# Side-chain swaps in a nanobody against an mRNA interferase

The target was an mRNA interferase from the Terrabacteria group.

Target sequence: MTDDAPSLQRGAIVWVDLDPTAGREQRGTRPALVVSSTDYLSSVRDLAIVVPLTSVDRRWPHHVLVEGERTGLARSSFAMTEQPRTISTTRIARRTGTAGTDTMRHVDQWLRDFLGRGRERL

Starting nanobody, numbered sequentially rather than by an antibody scheme: DVQLVESGGGLVQPGGSLRLSCAASGFISSIVFMGWFRQAPGKEREFIGGIVRRSGRTYYAVSVKGRFTISRDNSKNTLYLQMNSLRPEDTAVYYCAALARGALNPLSFTGYWGQGTLVTVSS

Predicted complex (target, then binder):
Amino acid sequence: MTDDAPSLQRGAIVWVDLDPTAGREQRGTRPALVVSSTDYLSSVRDLAIVVPLTSVDRRWPHHVLVEGERTGLARSSFAMTEQPRTISTTRIARRTGTAGTDTMRHVDQWLRDFLGRGRERL
Amino acid sequence: DVQLVESGGGLVQPGGSLRLSCAASGFISSIVFMGWFRQAPGKEREFIGGIVRRSGRTYYAVSVKGRFTISRDNSKNTLYLQMNSLRPEDTAVYYCAALARGALNPLSFTGYWGQGTLVTVSS
Repeated sequence: MTDDAPSLQRGAIVWVDLDPTAGREQRGTRPALVVSSTDYLSSVRDLAIVVPLTSVDRRWPHHVLVEGERTGLARSSFAMTEQPRTISTTRIARRTGTAGTDTMRHVDQWLRDFLGRGRERL
Repeated sequence: DVQLVESGGGLVQPGGSLRLSCAASGFISSIVFMGWFRQAPGKEREFIGGIVRRSGRTYYAVSVKGRFTISRDNSKNTLYLQMNSLRPEDTAVYYCAALARGALNPLSFTGYWGQGTLVTVSS
């Protein structure tokens, strides 16, 4: 009954094709951080909401250093929280690891600030 | 494009106060975040504090929290940095910075920087 393959989850670090319309496939995939909830991923299996990662430290506070026990990243990487994107999960080439809980808390705070004010309305 | 012009730097005594201004012009509707960075001689540029345009939420570096305050005047498209209880280690060139959404590709973002204003804290 239980599938041993890990399911996609919030905090997963994946490699995806994030090309817009230019078709830059020859440079390959880029790392991204899954920020949609595990419940969302279970309910809407074709989609994930991700934030792209960069290895270039531009010193912006909203580029959150990705840390954790097993990120699977070869170099320091930063989540560019101003650029959330919805992708088809068919564009995920592989998974390399998971970000730590402190990283996700910081990412979530920036996403809340950039995307909306839903809680303040109540 | 976005242009940023800082003003208000100068010489001030320890314990004193100074207010920096950053006037934004150009395609200011593309700005999603504005902030202040500083660079002391021989050191790397560091984030001081900033504001998210949409939410108005402010962020501060630990080194200045409680002493520096960010505010804005949206009618003038100006960001302010009020610096109180200044110390010699606050001596640096202060840069205004803005993160803006790209005009041709709205999924791209560009950082814009002012030319800097010098703050010297010394007896």

Every structure and binding outcome here was predicted from a model of the interface, and none was measured.

## R57Y

Arg57, in the binder's CDR2, lay against target Asp113 and formed a salt bridge with it. The model suggested that swapping it for tyrosine left affinity for the target lower than before.

Tyr57 still touched Asp113 and also reached target Arg119, but a neutral ring cannot make an ion pair. The added contact probably did not repay the lost charge, and the starting design remained the parent sequence.

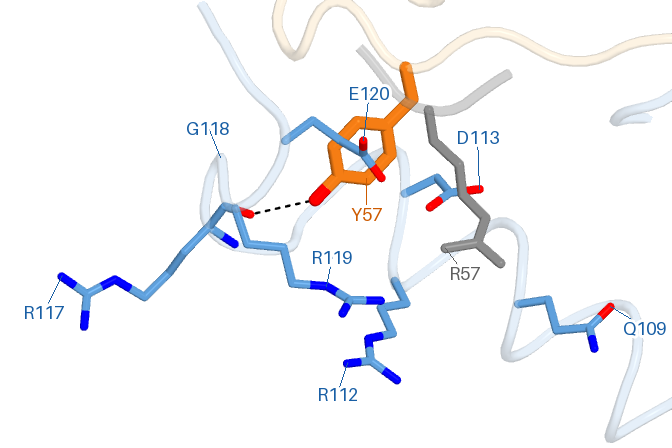
R57Y, with the old side chain in gray, the new one in orange and target residues, including Asp113 and Arg119, in blue. The close-ups each come from a single predicted structure, whose polar contacts are dashed; a bond that most other predictions lack is treated as absent in the text.

## V52G

Val52, also in CDR2, rested on Trp110 and Asp113 of a target helix. With V52G applied to the binder, predicted binding stayed about flat.

Gly52 only grazed Asp113, and contacts were redistributed. Binder Ser55 gained a hydrogen bond to Asp113, binder Arg101 gained one to the backbone of target Phe114, and binder Arg54 met target Arg117. The Arg57 salt bridge and some packing elsewhere were lost. These changes seem to have cancelled, and the swap was not kept.

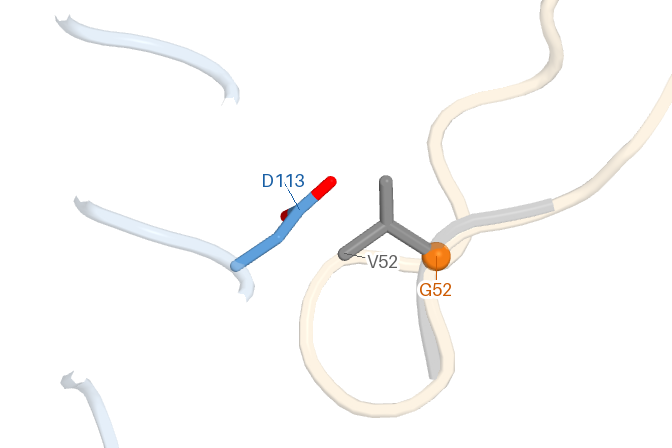
V52G beside target Asp113, with the old binder superposed on the new pose.

## R54S and L99P

This variant changed binder Arg54, which brushed target Gly116 and Arg117, and Leu99 in CDR3, which sat against target Trp60, His62 and Glu82. It was predicted to be a weaker binder than the parent sequence.

No reliable pose emerged, so there were no new contacts to read. Proline has less reach than leucine and constrains the backbone, which could have disturbed CDR3, but this variant alone could not separate the two swaps. Both were dropped.

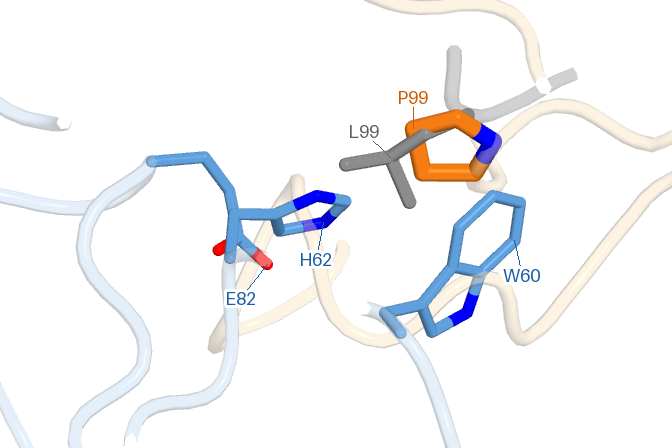
L99P overlaid on the parent's pose, with target Trp60, His62 and Glu82.

## Y59I

Tyr59 in CDR2 leaned on target Trp110 and hydrogen-bonded to target Asp113. With isoleucine in its place, the modelled interaction was reinforced.

Ile59 kept the Trp110 contact and gave up the hydrogen bond, which was evidently dispensable. A compact aliphatic group may have fitted the indole more comfortably, although no new contact accounted for the gain. This variant became the parent sequence.

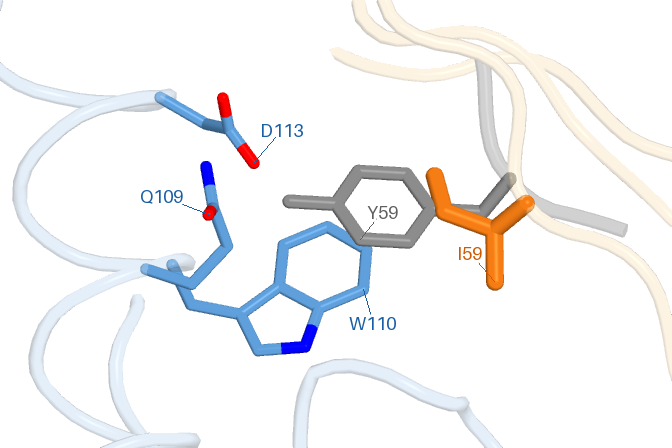
Y59I with target Gln109, Trp110 and Asp113.

## R57Q and F109Y

In the new parent sequence, binder Arg57 touched target Gln109 as well as pairing with Asp113, while Phe109 in CDR3 lay against target Glu82. The prediction for R57Q with F109Y: a far worse binder.

The model could not place this variant with confidence. Losing the charge at position 57 was a plausible cause, in line with R57Y, but the hydroxyl added at position 109 may also have contributed. Neither swap was carried forward.

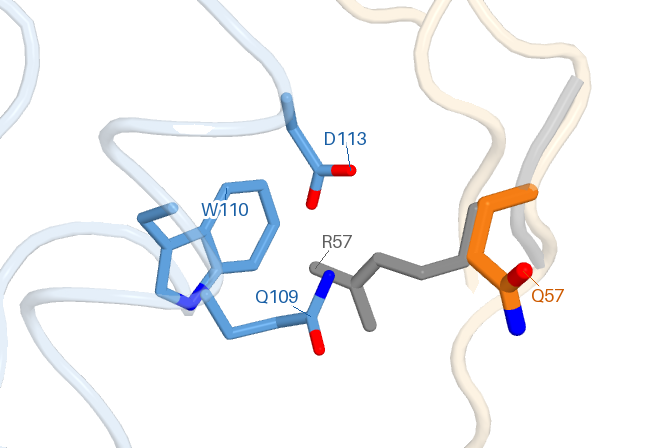
R57Q overlaid on the parent's pose, with target Gln109, Trp110 and Asp113.

## S55E and R101I

Both of these binder residues made only glancing contacts, Ser55 in CDR2 with target Asp113 and Arg119, and Arg101 in CDR3 with target Phe114. The double variant's predicted affinity for the target decreased.

Glu55 just reached target Arg117 and Arg121 without forming a salt bridge, and Ile101 found no consistent partner. A carboxylate near Asp113 may have been unfavorable, though the loss could not be assigned to either swap. The parent sequence was retained.

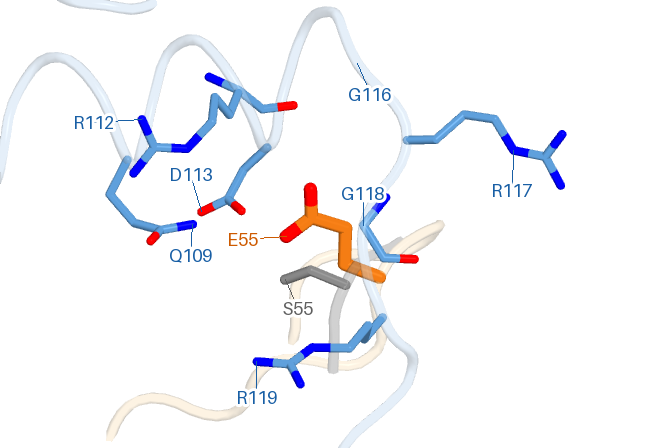
S55E among target residues including Asp113, Arg117 and Arg119.

## R53S

Arg53 in CDR2 had only a marginal contact with target Glu120. The model suggested that R53S left affinity roughly where it was.

Ser53 made no lasting contact with the target. Despite their opposite charges, the arginine and glutamate had apparently contributed little, as is common for loose pairs exposed to water. The swap was not adopted.

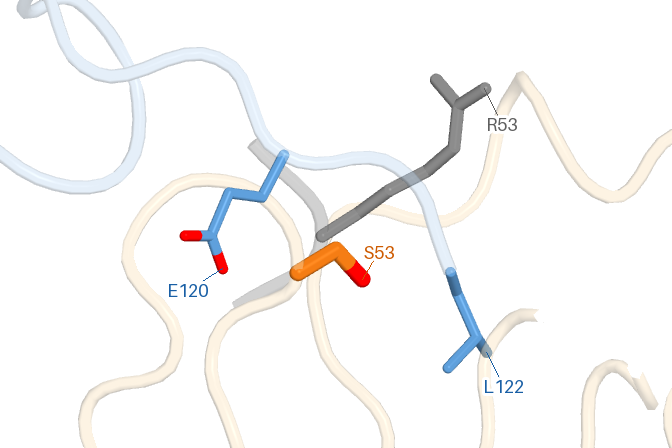
R53S with target Glu120 and Leu122.

## F109R

Binder Phe109, whose ring lay against target Glu82, was next changed on its own. When F109R was applied, computed binding went down.

An arginine might have paired with Glu82, but Arg109 held no steady contact at all. Elsewhere, binder Arg54 came close to the like charge of target Arg117. Lost ring packing and that repulsion could each have contributed, and Phe109 stayed.

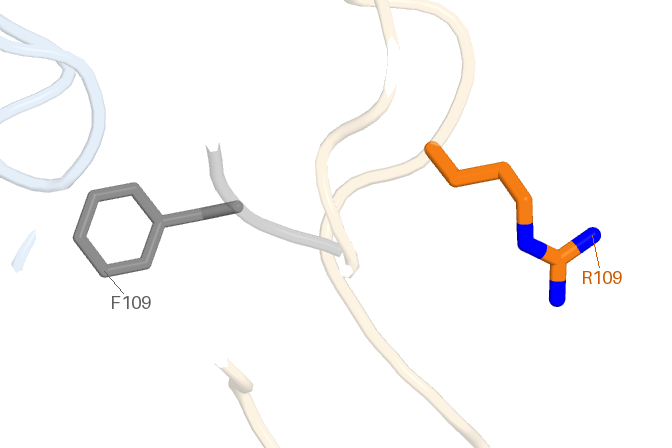
F109R with the old binder superposed on the new pose and no target residue near enough to be drawn.

## F33V and S55T

Phe33 in CDR1 contacted target Trp60, Pro61 and Trp110, spanning a loop and a helix, while binder Ser55 skimmed target Asp113 and Arg119. The variant carrying F33V and S55T was modelled as a weaker binder than the parent sequence.

The pose shifted. Val33 met target Trp60, His62 and Phe114 but no longer Pro61 or Trp110, and Thr55 lightly touched target Asp113 and Arg121. Binder Phe47 and Val52 gained contacts, while binder Glu44, Arg57 and Leu99 lost some. Valine was probably too short to span loop and helix in the same way, although a share for S55T could not be excluded. Both swaps were set aside.

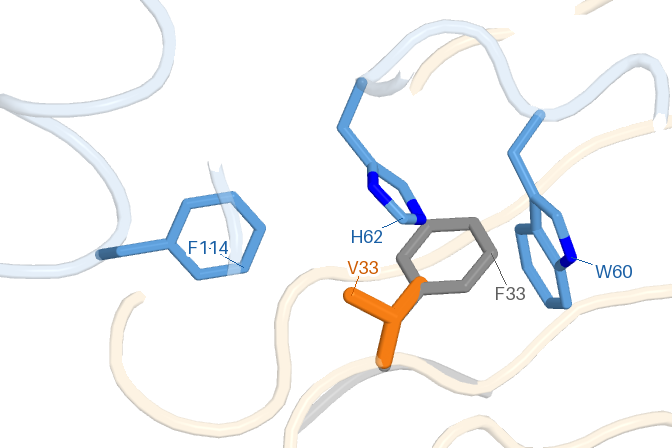
F33V with target Trp60, His62 and Phe114, the old binder superposed on the new pose.

## R54S

In this parent sequence, binder Arg54 made backbone-to-backbone hydrogen bonds with target Arg119 and Glu120. Under R54S alone, the predicted interaction was essentially undisturbed.

Ser54 only brushed target Asp113, Gly118 and Arg119, and binder Glu44 stopped packing against target Arg59, apparently at little cost. This pointed to proline as the likelier problem in the earlier pairing with L99P, though that variant had a different parent. Arg54 was retained.

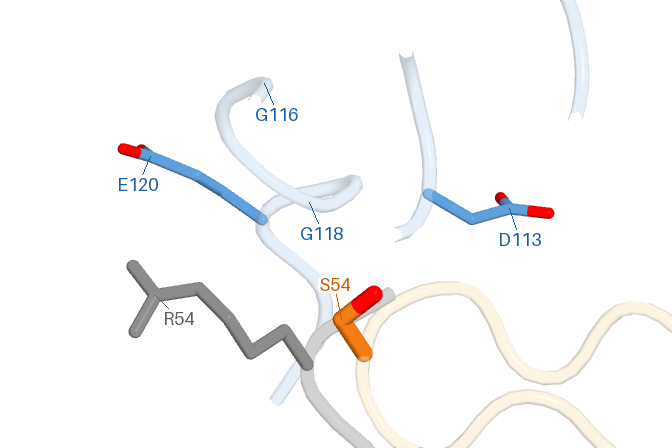
R54S with target Asp113, Gly116, Gly118 and Glu120.

## F33R

This swap replaced the ring of binder Phe33, which lay among target Trp60, Pro61 and Trp110, with arginine. The model's verdict on F33R: a much worse binder.

There was no trustworthy pose to inspect. Burying a charge among these nonpolar rings would cost hydration and sacrifice the fit of the phenyl group. Taken with the variant containing F33V, the result suggested that the site needed both bulk and hydrophobicity. Phe33 stayed.

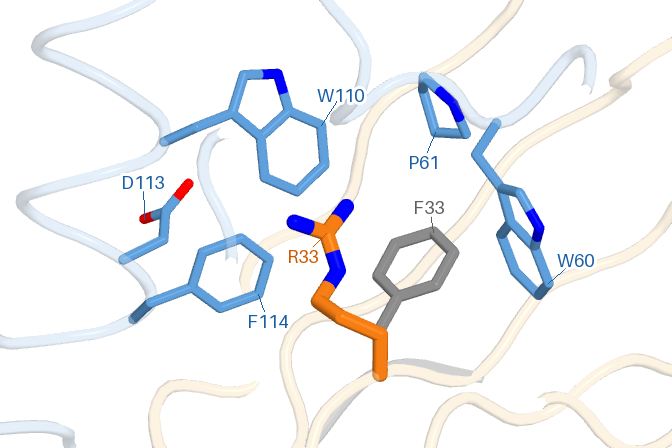
F33R overlaid on the parent's pose, with target residues including Trp60, Pro61 and Trp110.

## V52W

Binder Val52, which in this parent sequence rested against target Asp113, was swapped for tryptophan. The variant's predicted affinity for the target decreased sharply.

The model did not settle on a binding mode. Since glycine had been tolerated here, the simplest reading was steric: the position could lose its side chain but had no room for an indole so near the target helix. The swap was discarded.

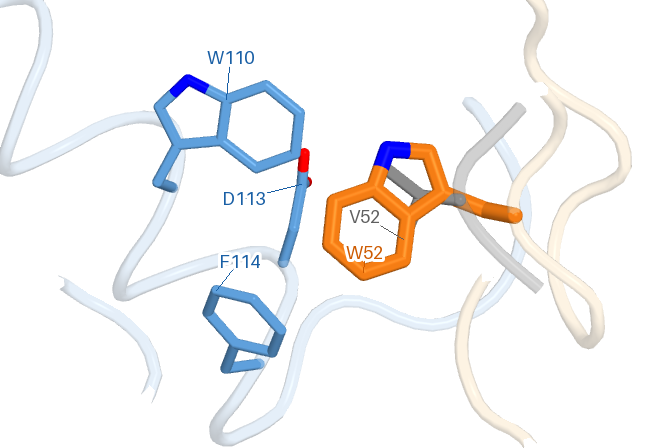
V52W with target Trp110, Asp113 and Phe114.

## R101L

Binder Arg101 made only a passing contact with target Phe114. According to the model, a leucine there left affinity about where it was.

Leu101 did not engage the target steadily, so the position appeared peripheral. That made S55E the more likely liability in its pairing with R101I, although leucine and isoleucine are not interchangeable. The parent sequence was unchanged.

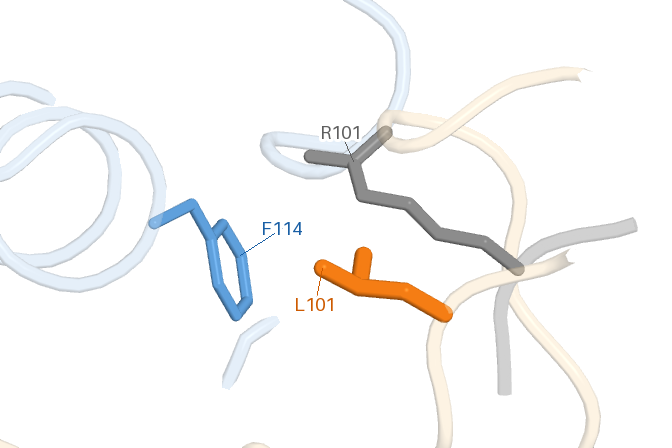
R101L beside target Phe114.

## L99W

Leu99 in CDR3 sat against target Trp60 and His62 in this parent sequence. When L99W was applied to the binder, predicted binding went up.

Trp99 kept both contacts, extended to target Arg58, His63 and Glu82, and hydrogen-bonded to Glu82. Binder Phe33 also reached His62 and binder Val52 reached target Phe114, while binder Glu44 lost its packing with target Arg59. The indole probably suited this partly polar patch because it offers both a broad face and an NH donor. The variant became the parent sequence.

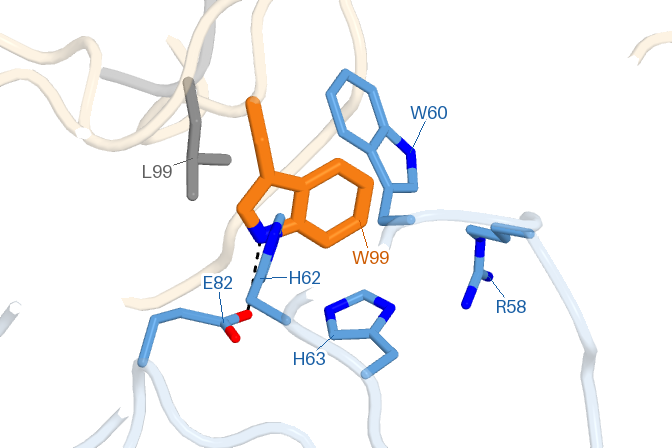
L99W with target Arg58, Trp60, His62, His63 and Glu82.

## V32L and I59V

Val32 in CDR1 touched target Phe114, and Ile59 in CDR2 touched target Trp110. The variant with V32L and I59V was predicted to be a stronger binder than the parent sequence.

Leu32 held Phe114 and added target Glu82, while Val59 kept Trp110. Binder Arg54 gained packing with target Gly118 and a backbone hydrogen bond with target Arg119, and binder Trp99 gained a hydrogen bond to target His62. Binder Val52 lost Phe114. Leucine's longer reach may have helped, or the smaller valine may have let CDR2 settle, but neither swap was tested alone. Both were kept.

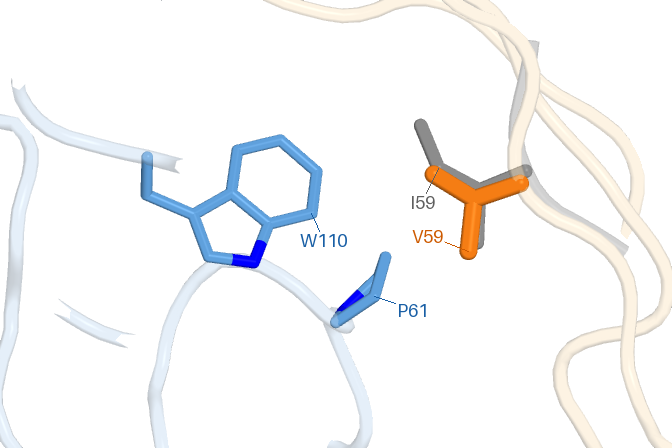
I59V with target Pro61 and Trp110.

## The resulting design: V32L, Y59V and L99W

The best design overall carried V32L, Y59V and L99W relative to the start. Its predicted binding was far better than the starting nanobody's, though confidence in the modelled interface was only moderate.

Final sequence: DVQLVESGGGLVQPGGSLRLSCAASGFISSILFMGWFRQAPGKEREFIGGIVRRSGRTVYAVSVKGRFTISRDNSKNTLYLQMNSLRPEDTAVYYCAAWARGALNPLSFTGYWGQGTLVTVSS

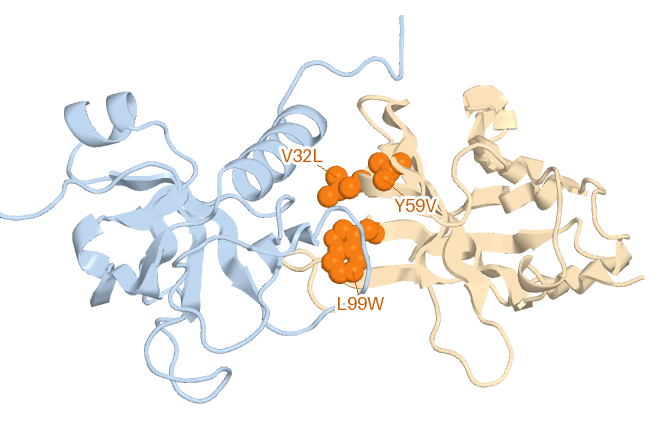
The whole final complex, with the target in pale blue, the binder in pale orange and the side chains that differ from the start as orange spheres.

## What this target wants from a binder

The predictions favored aromatic and nonpolar cover for the target loop around Trp60. Binder Phe33 linked that loop to the helix at target Trp110, and tryptophan at binder position 99 combined broad packing with hydrogen bonds to target His62 and Glu82. Binder Phe37, Phe47, Ala97 and Trp113 also lined the loop, and binder Glu44 paired with target Arg59, though none of these was varied.

Along the helix, the model preferred arginine at binder position 57, paired with target Asp113, and a compact aliphatic residue at 59 against Trp110. Position 52 needed to stay small. Leucine at 32 against target Phe114 was favored in combination with valine at 59, and phenylalanine was the best residue tried at 109, beside target Glu82 and Gln83. Binder positions 53, 54 and 101 each tolerated losing an arginine.

The predictions argued against arginine at binder positions 33 and 109, a bulky ring at 52 and loss of the charge at 57. Valine at 33, proline at 99 and glutamate at 55 also looked unfavorable, with less certainty because each was tried only alongside another swap.